Engineer: The target is amino-acid N-acetyltransferase from Chitinimonas taiwanensis: MHIEPISDLRAAQQLLAAMDLPYADLATLPDLTLVGMHSAGELVAMAGIEGHAQIGLLRSLAVAPAYRQQGLASQLIAHLEQLARQQGRHTLYLLTTSAEAFFVRHGYQAIAREAAPPALRQTSQFSTLCPASARILSKPLT

The starting nanobody, numbered sequentially along its chain, is: DVQLQASGGGSVQAGGSLRLSCVASQNILSFLVMGWYRQVPGSQRERVALIMDYGTIYAGSVEGRFTISRDNAKNSIYLQMNNLKPEDSAVYYCRAADYRDYWGQGTQVTVSS

Computed backbone of the complex, before any changes:
């Protein structure tokens, strides 16, 4: 199963909506990279980078339940980190309520919300994940 | 504005069956996803069953026992719940999503041992 750019925004939105992840803002983002993995023509895993100049917000990481625990999320993250380097981004950020341990294993570190760049604090991802339980993680790419 | 009307809940003994219905106020083919969630007091809502263009998704705890379906002519989705267990007791909520999430009022399912 290989990773490729997502050309079908509706399929991406359906997977995100099914996984209870934000999907409505995808069409409005000026600098969005989405990649996915297909099985039998069906989108089964995806992730994206919302670009903000030389930083990126990792978002929209979703794996269909039947395909979990097969390392797909790890493959998507590694792929996006390489792509972000090629795009000239120095740091990736993300927000999570439930997957901190997973991202820490991939070299991400928790940061205070005040330490997040101002551009990211204005995003719908940042404002949508307002609960105190949401963690902000970062990873330098250089 | 989208309205979702859920019905079909009730009380049943363990091993029994119930069929939930959810009627939307508009054509359901326009939604990205529709489905059922459930909530026990003091807990977060959990995904039970979803239906979308490329298929269905079930929670592991209900797979093989619950079946989601839709009837486009009636703008409705259904949840057939078979072999019910006491742990299935909850308020069941219908969901539909396009650019927004829409929720029904919920219908109580109570399964006695």
């Amino acid at each position: 199963m290989h990773i490729e750019p997502i050309s079908d925004l509706r399929a991406a939105q359906q997977l995100l909506a099914a996984m209870d992840l934000p999907y409505a803002d995808l069409a409005t983002l000026p600098d969005l990279t989405l990649v996915g993995m297909h099985s039998a023509g069906e989108l089964v895993a995806m992730a994206g980078i919302e670009g903000h100049a030389q930083i990126g917000l990792l978002r929209s990481l979703a794996v269909a339940p039947a395909y979990r625990q097969q390392g797909l999320a790890s493959q998507l993250i590694a792929h996006l980190e390489q792509l972000a380097r090629q795009q000239g981004r120095h740091t990736l950020y993300l927000l999570t309520t439930s997957a901190e341990a997973f991202f820490v294993r991939h070299g991400y570190q928790a940061i205070a919300r005040e330490a997040a760049p101002p551009a990211l604090r204005q995003t719908s991802q940042f404002s949508t994940l307002c609960p105190a339980s949401a963690r902000i993680l970062s990873k330098p790419l250089t | 504005d989208v309205q979702l009307q859920a019905s079909g809940g009730g009380s049943v003994q363990a091993g029994g069956s119930l069929r939930l219905s959810c009627v939307a106020s508009q054509n359901i083919l326009s939604f990205l996803v529709m489905g059922w969630y459930r909530q026990v007091p003091g807990s977060q809502r959990e995904r039970v069953a979803l239906i979308m263009d490329y298929g269905t998704i079930y929670a592991g705890s209900v797979e093989g026992r619950f079946t989601i379906s839709r009837d486009n002519a009636k703008n409705s989705i259904y949840l057939q719940m078979n072999n019910l267990k006491p742990e299935d007791s909850a308020v069941y909520y219908c969901r539909a999503a396009d650019y927004r999430d829409y929720w029904g009022q919920g219908t109580q399912v109570t399964v006695s041992s």

Analyst: All structures and binding changes here are computed predictions, not measurements.

Engineer: Is the nanobody mutant L50F/I57L a stronger binder than the starting design, or a weaker one?

Analyst: A far weaker one, by prediction. In the binder's CDR2, L50 rests against target A18 and I57 against target P65. The mutant cannot be placed reliably, so its contacts are unknown. The larger ring or the shifted branching may fit this nonpolar patch poorly. The starting design remains the running best.

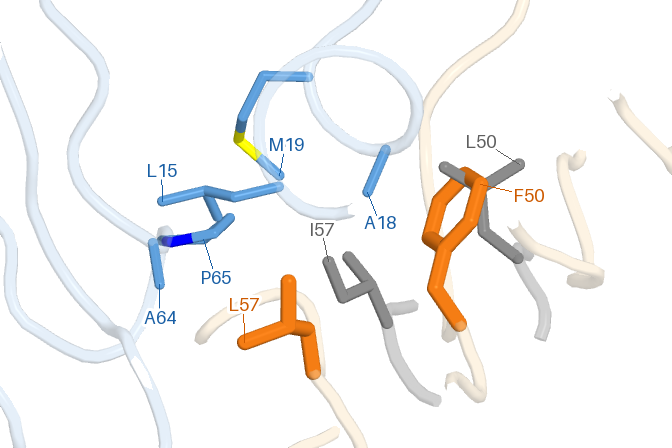
Binder mutations L50F/I57L near target A18, M19 and P65, with old side chains gray, new ones orange and target residues blue. These views use one predicted model apiece and draw its polar contacts as dashes; the text counts only contacts that most of the models share.

Engineer: True or false: M52L/A97I/D101T binds less tightly than the running best.

Analyst: False; it is predicted to bind more tightly. Binder residue 52 moves its packing from target A18 to Q14, where binder V33 and D53 also gain contacts. I97 grazes target A17 as well as Y23, while T101 loses a faint contact with Y23. A better fit around Q14 may outweigh lost hydrogen bonds to target A17 and D20, though no single mutation can be credited. All three carry forward.

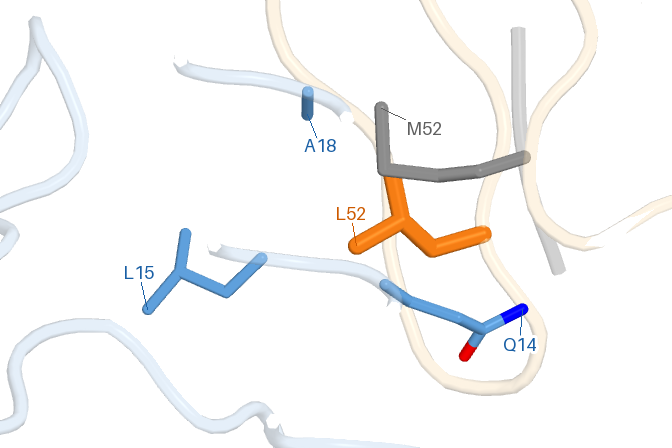
Binder mutation M52L beside target Q14, L15 and A18.

Engineer: What's V33I/I97T likely to do to binding?

Analyst: Likely diminish it, according to the prediction. Binder I33 keeps valine's contact with target Q14 and also reaches A17, while T97 settles against target Y23, which isoleucine only brushes. These added contacts do not explain the decline. Neither mutation is kept.

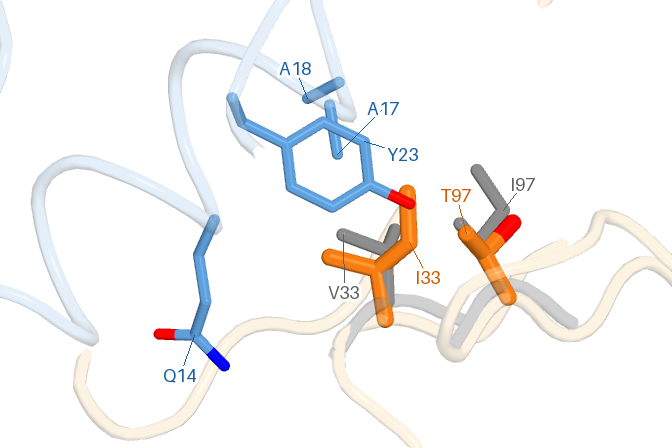
Binder mutations V33I/I97T with target Q14, A17, A18 and Y23.

Engineer: Which better describes L32G/D53S, stronger or weaker than the running best?

Analyst: Much weaker in the model, with no dependable binding position. Binder L32 nestles among target R10, Q13, Q14 and Y23, while binder D53 forms a salt bridge with R10 and hydrogen bonds with Q14. Glycine removes the hydrophobic side chain and serine removes the charge, so either loss could be responsible. The running best stands.

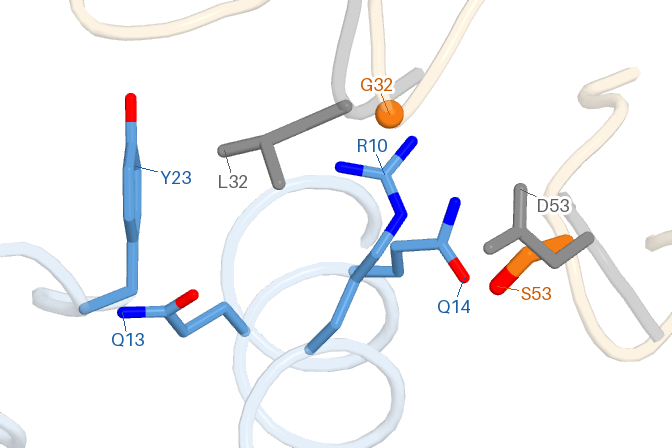
Binder mutations L32G/D53S, laid onto the earlier pose, near target R10, Q13, Q14 and Y23.

Engineer: True or false: Y99E/R100H loosens binding.

Analyst: False; predicted binding tightens. Binder Y99 lies against target Y23 and A24, whereas E99 only skims Y23. Neither arginine nor histidine at binder position 100 holds a lasting contact. CDR3 becomes more negative, but the contacts do not account for the gain. This mutant becomes the running best.

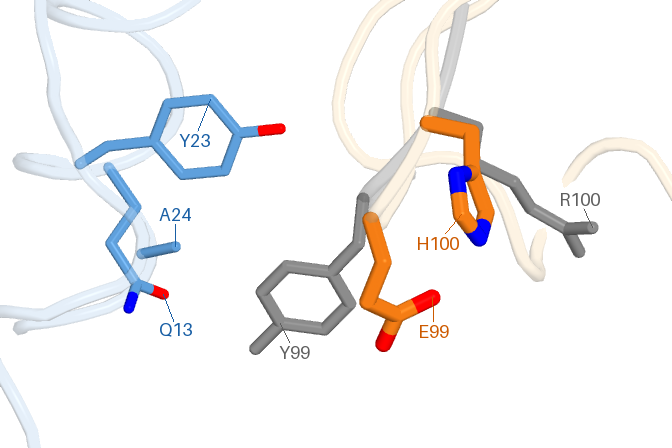
Binder mutations Y99E/R100H near target Q13, Y23 and A24.

Engineer: What is L32S/D53N/G55N likely to do?

Analyst: It is expected to diminish binding sharply, and no clear bound arrangement emerges. Serine replaces the binder leucine that now also reaches target A17. Asparagine at 53 can still hydrogen-bond but cannot form the salt bridge with target R10. Those losses seem plausible causes, although binder G55, at the fringe of target E42, may also supply useful backbone flexibility. All three mutations are dropped.

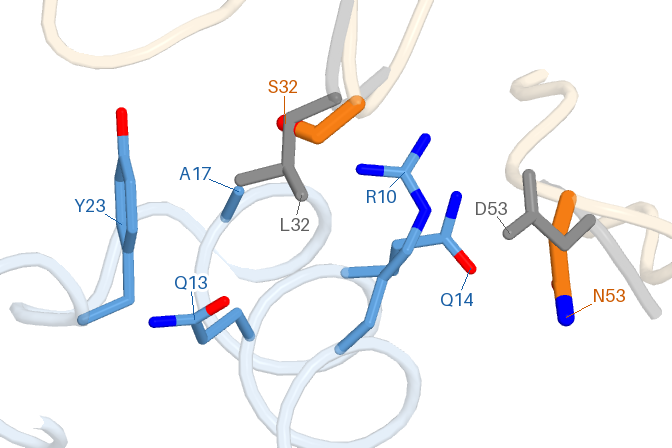
Binder mutations L32S/D53N, laid onto the earlier pose, with target R10, Q14, A17 and Y23.

Engineer: Does V33I/L52D/R95L make a stronger binder or a weaker one?

Analyst: A far weaker one is predicted, with its placement unresolved. Binder V33 and L52 both press against target Q14, and binder R95 pairs with target D20. Aspartate at 52 may bury a charge where leucine fits, while L95 cannot make the salt bridge. The effects cannot be separated, and the running best is unchanged.

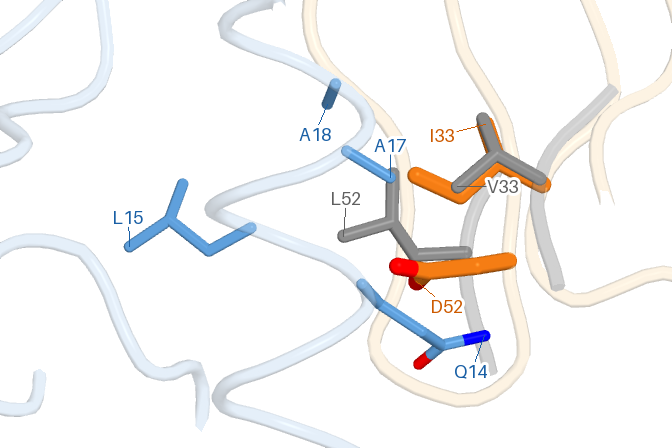
Binder mutations V33I/L52D, laid onto the earlier pose, beside target Q14, L15, A17 and A18.

Engineer: True or false: L50Q/R95Q binds less tightly than the running best.

Analyst: False; computed binding is roughly equal. Binder Q50 sits against target A18 as leucine does, and binder V33 gains contact there. Q95 gives up the salt bridge to target D20, as does the binder's framework residue R47. That suggests these charge pairs are dispensable, at least in this combination. With no gain, the mutations are not adopted.

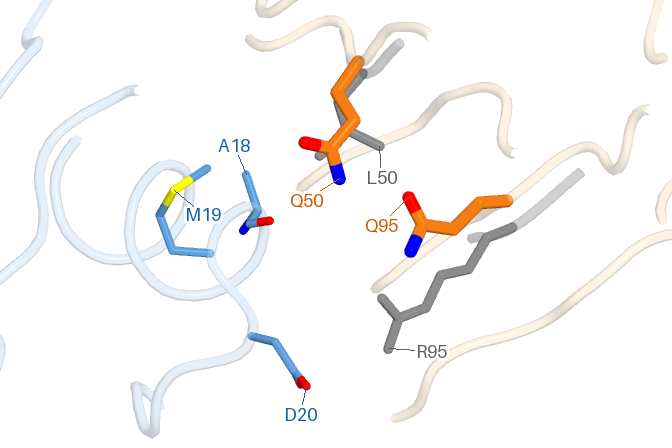
Binder mutations L50Q/R95Q near target A18, M19 and D20.

Engineer: How is L32Y/T56V/I97P likely to affect binding?

Analyst: The prediction is a steep drop. Binder Y32 retains the backbone hydrogen bond to target Q14 but loses leucine's packing against R10 and A17. V56 loses a backbone hydrogen bond to target E42, and P97 keeps target Y23 but lets go of A17. New contacts from binder L29 and V33 apparently do not compensate, and proline may also distort CDR3. None is retained.

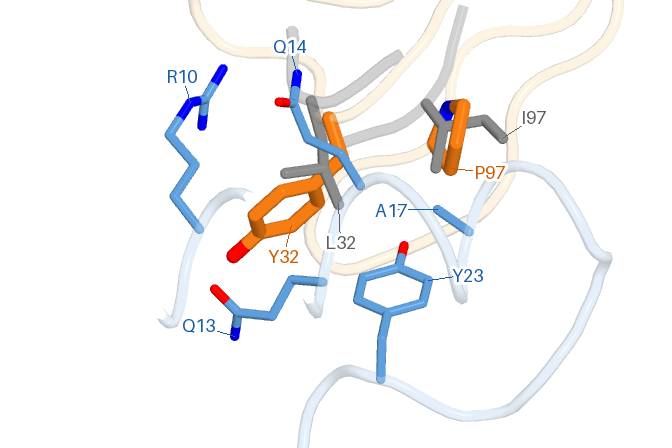
Binder mutations L32Y/I97P with target R10, Q13, Q14, A17 and Y23.

Engineer: Is T56K/Y58F stronger or weaker than the running best?

Analyst: Neither; it is predicted to bind equivalently. Binder K56 only grazes target E42, replacing threonine's backbone hydrogen bond without forming a salt bridge. F58 loses tyrosine's marginal contact with target P65. These contacts seem to contribute little, and the running best stays.

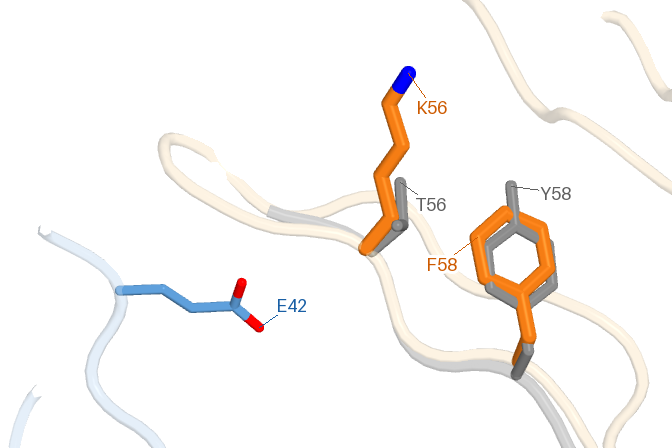
Binder mutations T56K/Y58F near target E42.

Engineer: True or false: F31E/G55R weakens binding.

Analyst: True, and by a wide predicted margin. Binder F31 makes a backbone hydrogen bond to target R10, and G55 lightly meets target E42. The mutant has no trustworthy bound structure, even though each new charge complements its nearby target residue. The ring or the glycine may help shape its loop. Both mutations are discarded.

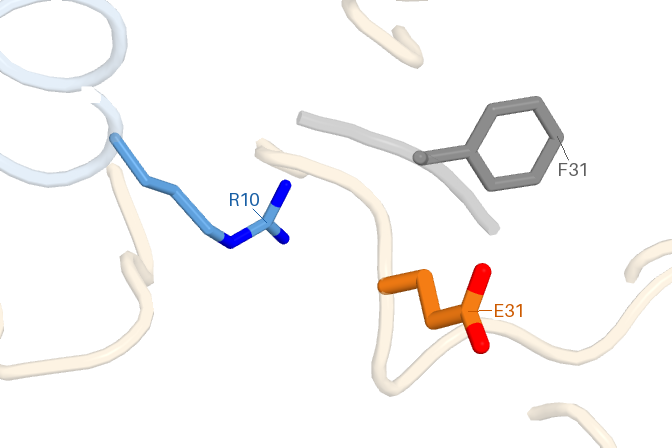
Binder mutation F31E, laid onto the earlier pose, beside target R10.

Engineer: What's I57L/Y58L likely to do to binding?

Analyst: Likely reduce it, in the model. Binder I57 fits against target M19 and P65, whereas L57 only skims A18, M19 and A64. Binder L58 loses a faint contact with P65. Since F58 loses that contact too without evident cost, isoleucine's shape at 57 is the likelier factor, though losing the ring at 58 could matter. Neither carries forward.

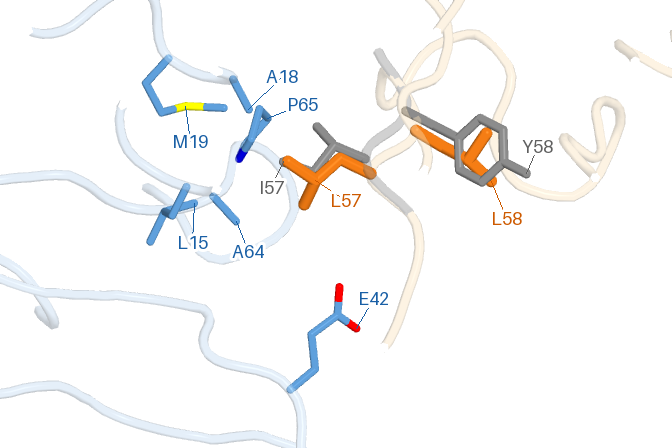
Binder mutations I57L/Y58L with target A18, M19, A64 and P65.

Engineer: Which describes F31L/L32I/R95P, a stronger binder or a weaker one?

Analyst: A much weaker one, as modelled, and the nanobody shifts on the target. Binder L31 keeps the backbone bond to target R10. I32 keeps its backbone bond to target Q14, but leucine's broad packing shrinks to Q13 alone. P95 loses the salt bridge to target D20 and may strain the base of CDR3. The running best is retained.

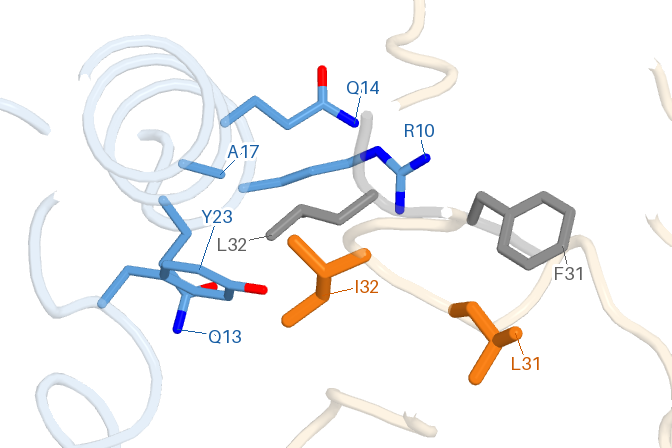
Binder mutations F31L/L32I near target R10, Q13, Q14, A17 and Y23.

Engineer: True or false: L52E/R95N/E99F binds less tightly.

Analyst: True; it is predicted to bind far less tightly, with no settled orientation. Binder L52, against target Q14, turns acidic; R95, paired with target D20, turns neutral; and E99, near target Y23, turns aromatic. Because glutamine at 95 is tolerated and the L52D mutant also fares badly, charge at 52 is a reasonable suspect. These mutations are left behind.

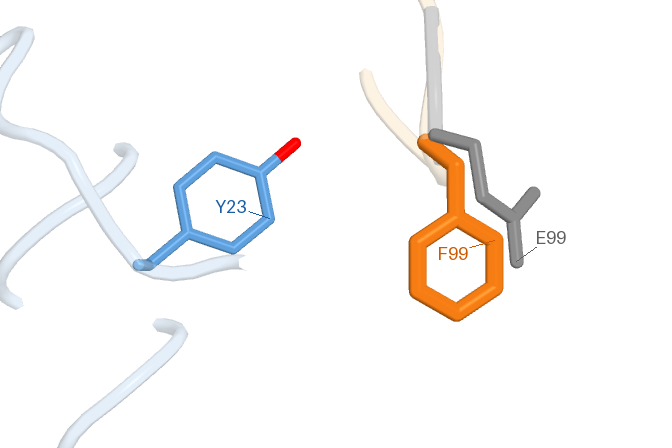
Binder mutation E99F, laid onto the earlier pose, beside target Y23.

Engineer: What should F31N/D53E do to binding?

Analyst: It is expected to diminish it greatly, and the new contacts cannot be assigned. Binder F31 and D53 both engage target R10, and D53 also holds Q14. Glutamate preserves the charge, but its extra length may spoil that geometry. Alternatively, the polar replacement at 31 may unsettle CDR1. The running best does not change.

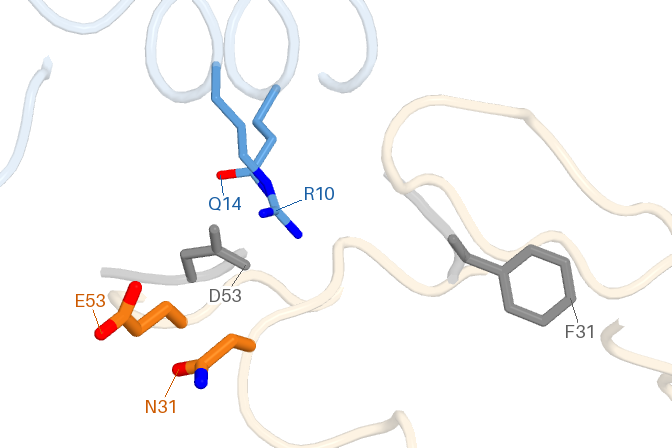
Binder mutations F31N/D53E with target R10 and Q14.

Engineer: Is L29S/Y54R a stronger or a weaker binder than the running best?

Analyst: A stronger one, by prediction. Binder residue 29 just brushes target R10 before and after. Y54 grazes target D8 and E42, and R54 grazes G41 and E42, while binder R47 loses contact with target M19. A positive charge may suit the acidic surroundings of position 54, but no new salt bridge appears, so that is tentative. Both mutations join the running best.

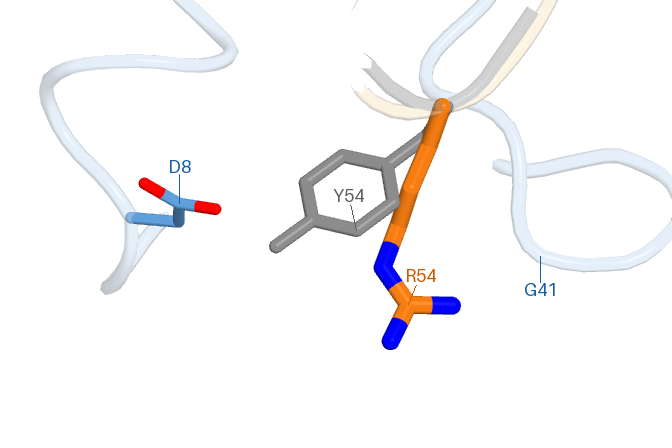
Binder mutation Y54R near target D8 and G41.

Engineer: True or false: L50F/I97S binds less tightly than the running best.

Analyst: False; modelled binding is about the same. Binder F50 maintains contact with target A18, while S97 loses target A17 and only skims Y23. Other contacts rearrange, including a possibly compensating hydrogen bond from binder Y37 to target D20. Tolerance of F50 here points toward I57L as the trouble in L50F/I57L, although the backgrounds differ. Neither mutation is kept.

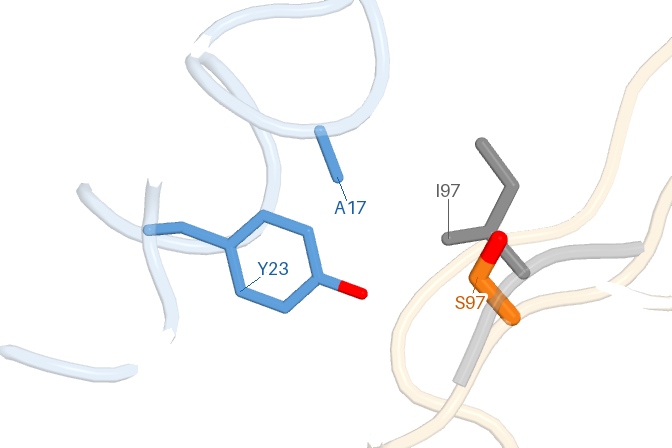
Binder mutation I97S beside target A17 and Y23.

Engineer: Which design is best overall?

Analyst: The one carrying L29S/M52L/Y54R/A97I/Y99E/R100H/D101T. It is predicted to bind far better than the start, with a confidently modelled interface: DVQLQASGGGSVQAGGSLRLSCVASQNISSFLVMGWYRQVPGSQRERVALILDRGTIYAGSVEGRFTISRDNAKNSIYLQMNNLKPEDSAVYYCRAIDEHTYWGQGTQVTVSS

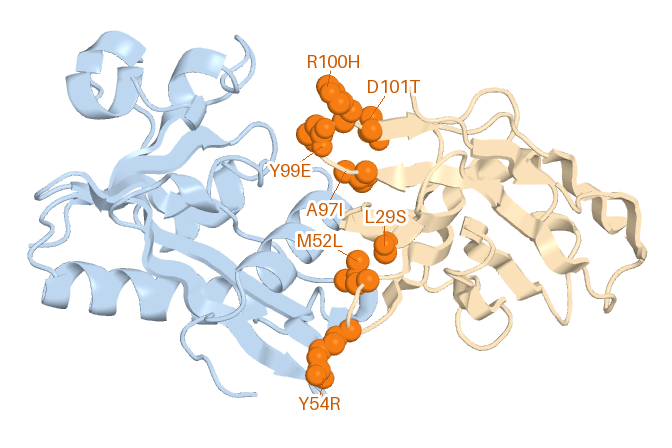
The whole final complex, with the target pale blue, the binder pale orange and side chains that differ from the start as orange spheres.

Engineer: What does this target want from a binder?

Analyst: The predictions favor close packing along the target helix from R10 to A18 and against nearby Y23. On the binder, that means leucine at 32 spanning this surface, aspartate at 53 engaging target R10 and Q14, and valine at 33 and leucine at 52 against Q14. They also favor keeping binder F31 beside target R10, I57 against target P65, and I97 and the backbone bond from D98 at target Y23. At the binder's edges, S29 with R54 and E99 with H100 are favored as pairs. Positions 50, 56 and 58 allow some variation, as does 97, and the salt bridge from R95 appears optional.

They argue against shrinking, enlarging or rebranching binder L32, neutralizing or lengthening D53, acids at 52, polar residues at 31, leucine at 57, replacing G55, and proline at 95 or 97. Every mutant combines mutations, so each preference at a single position remains an inference.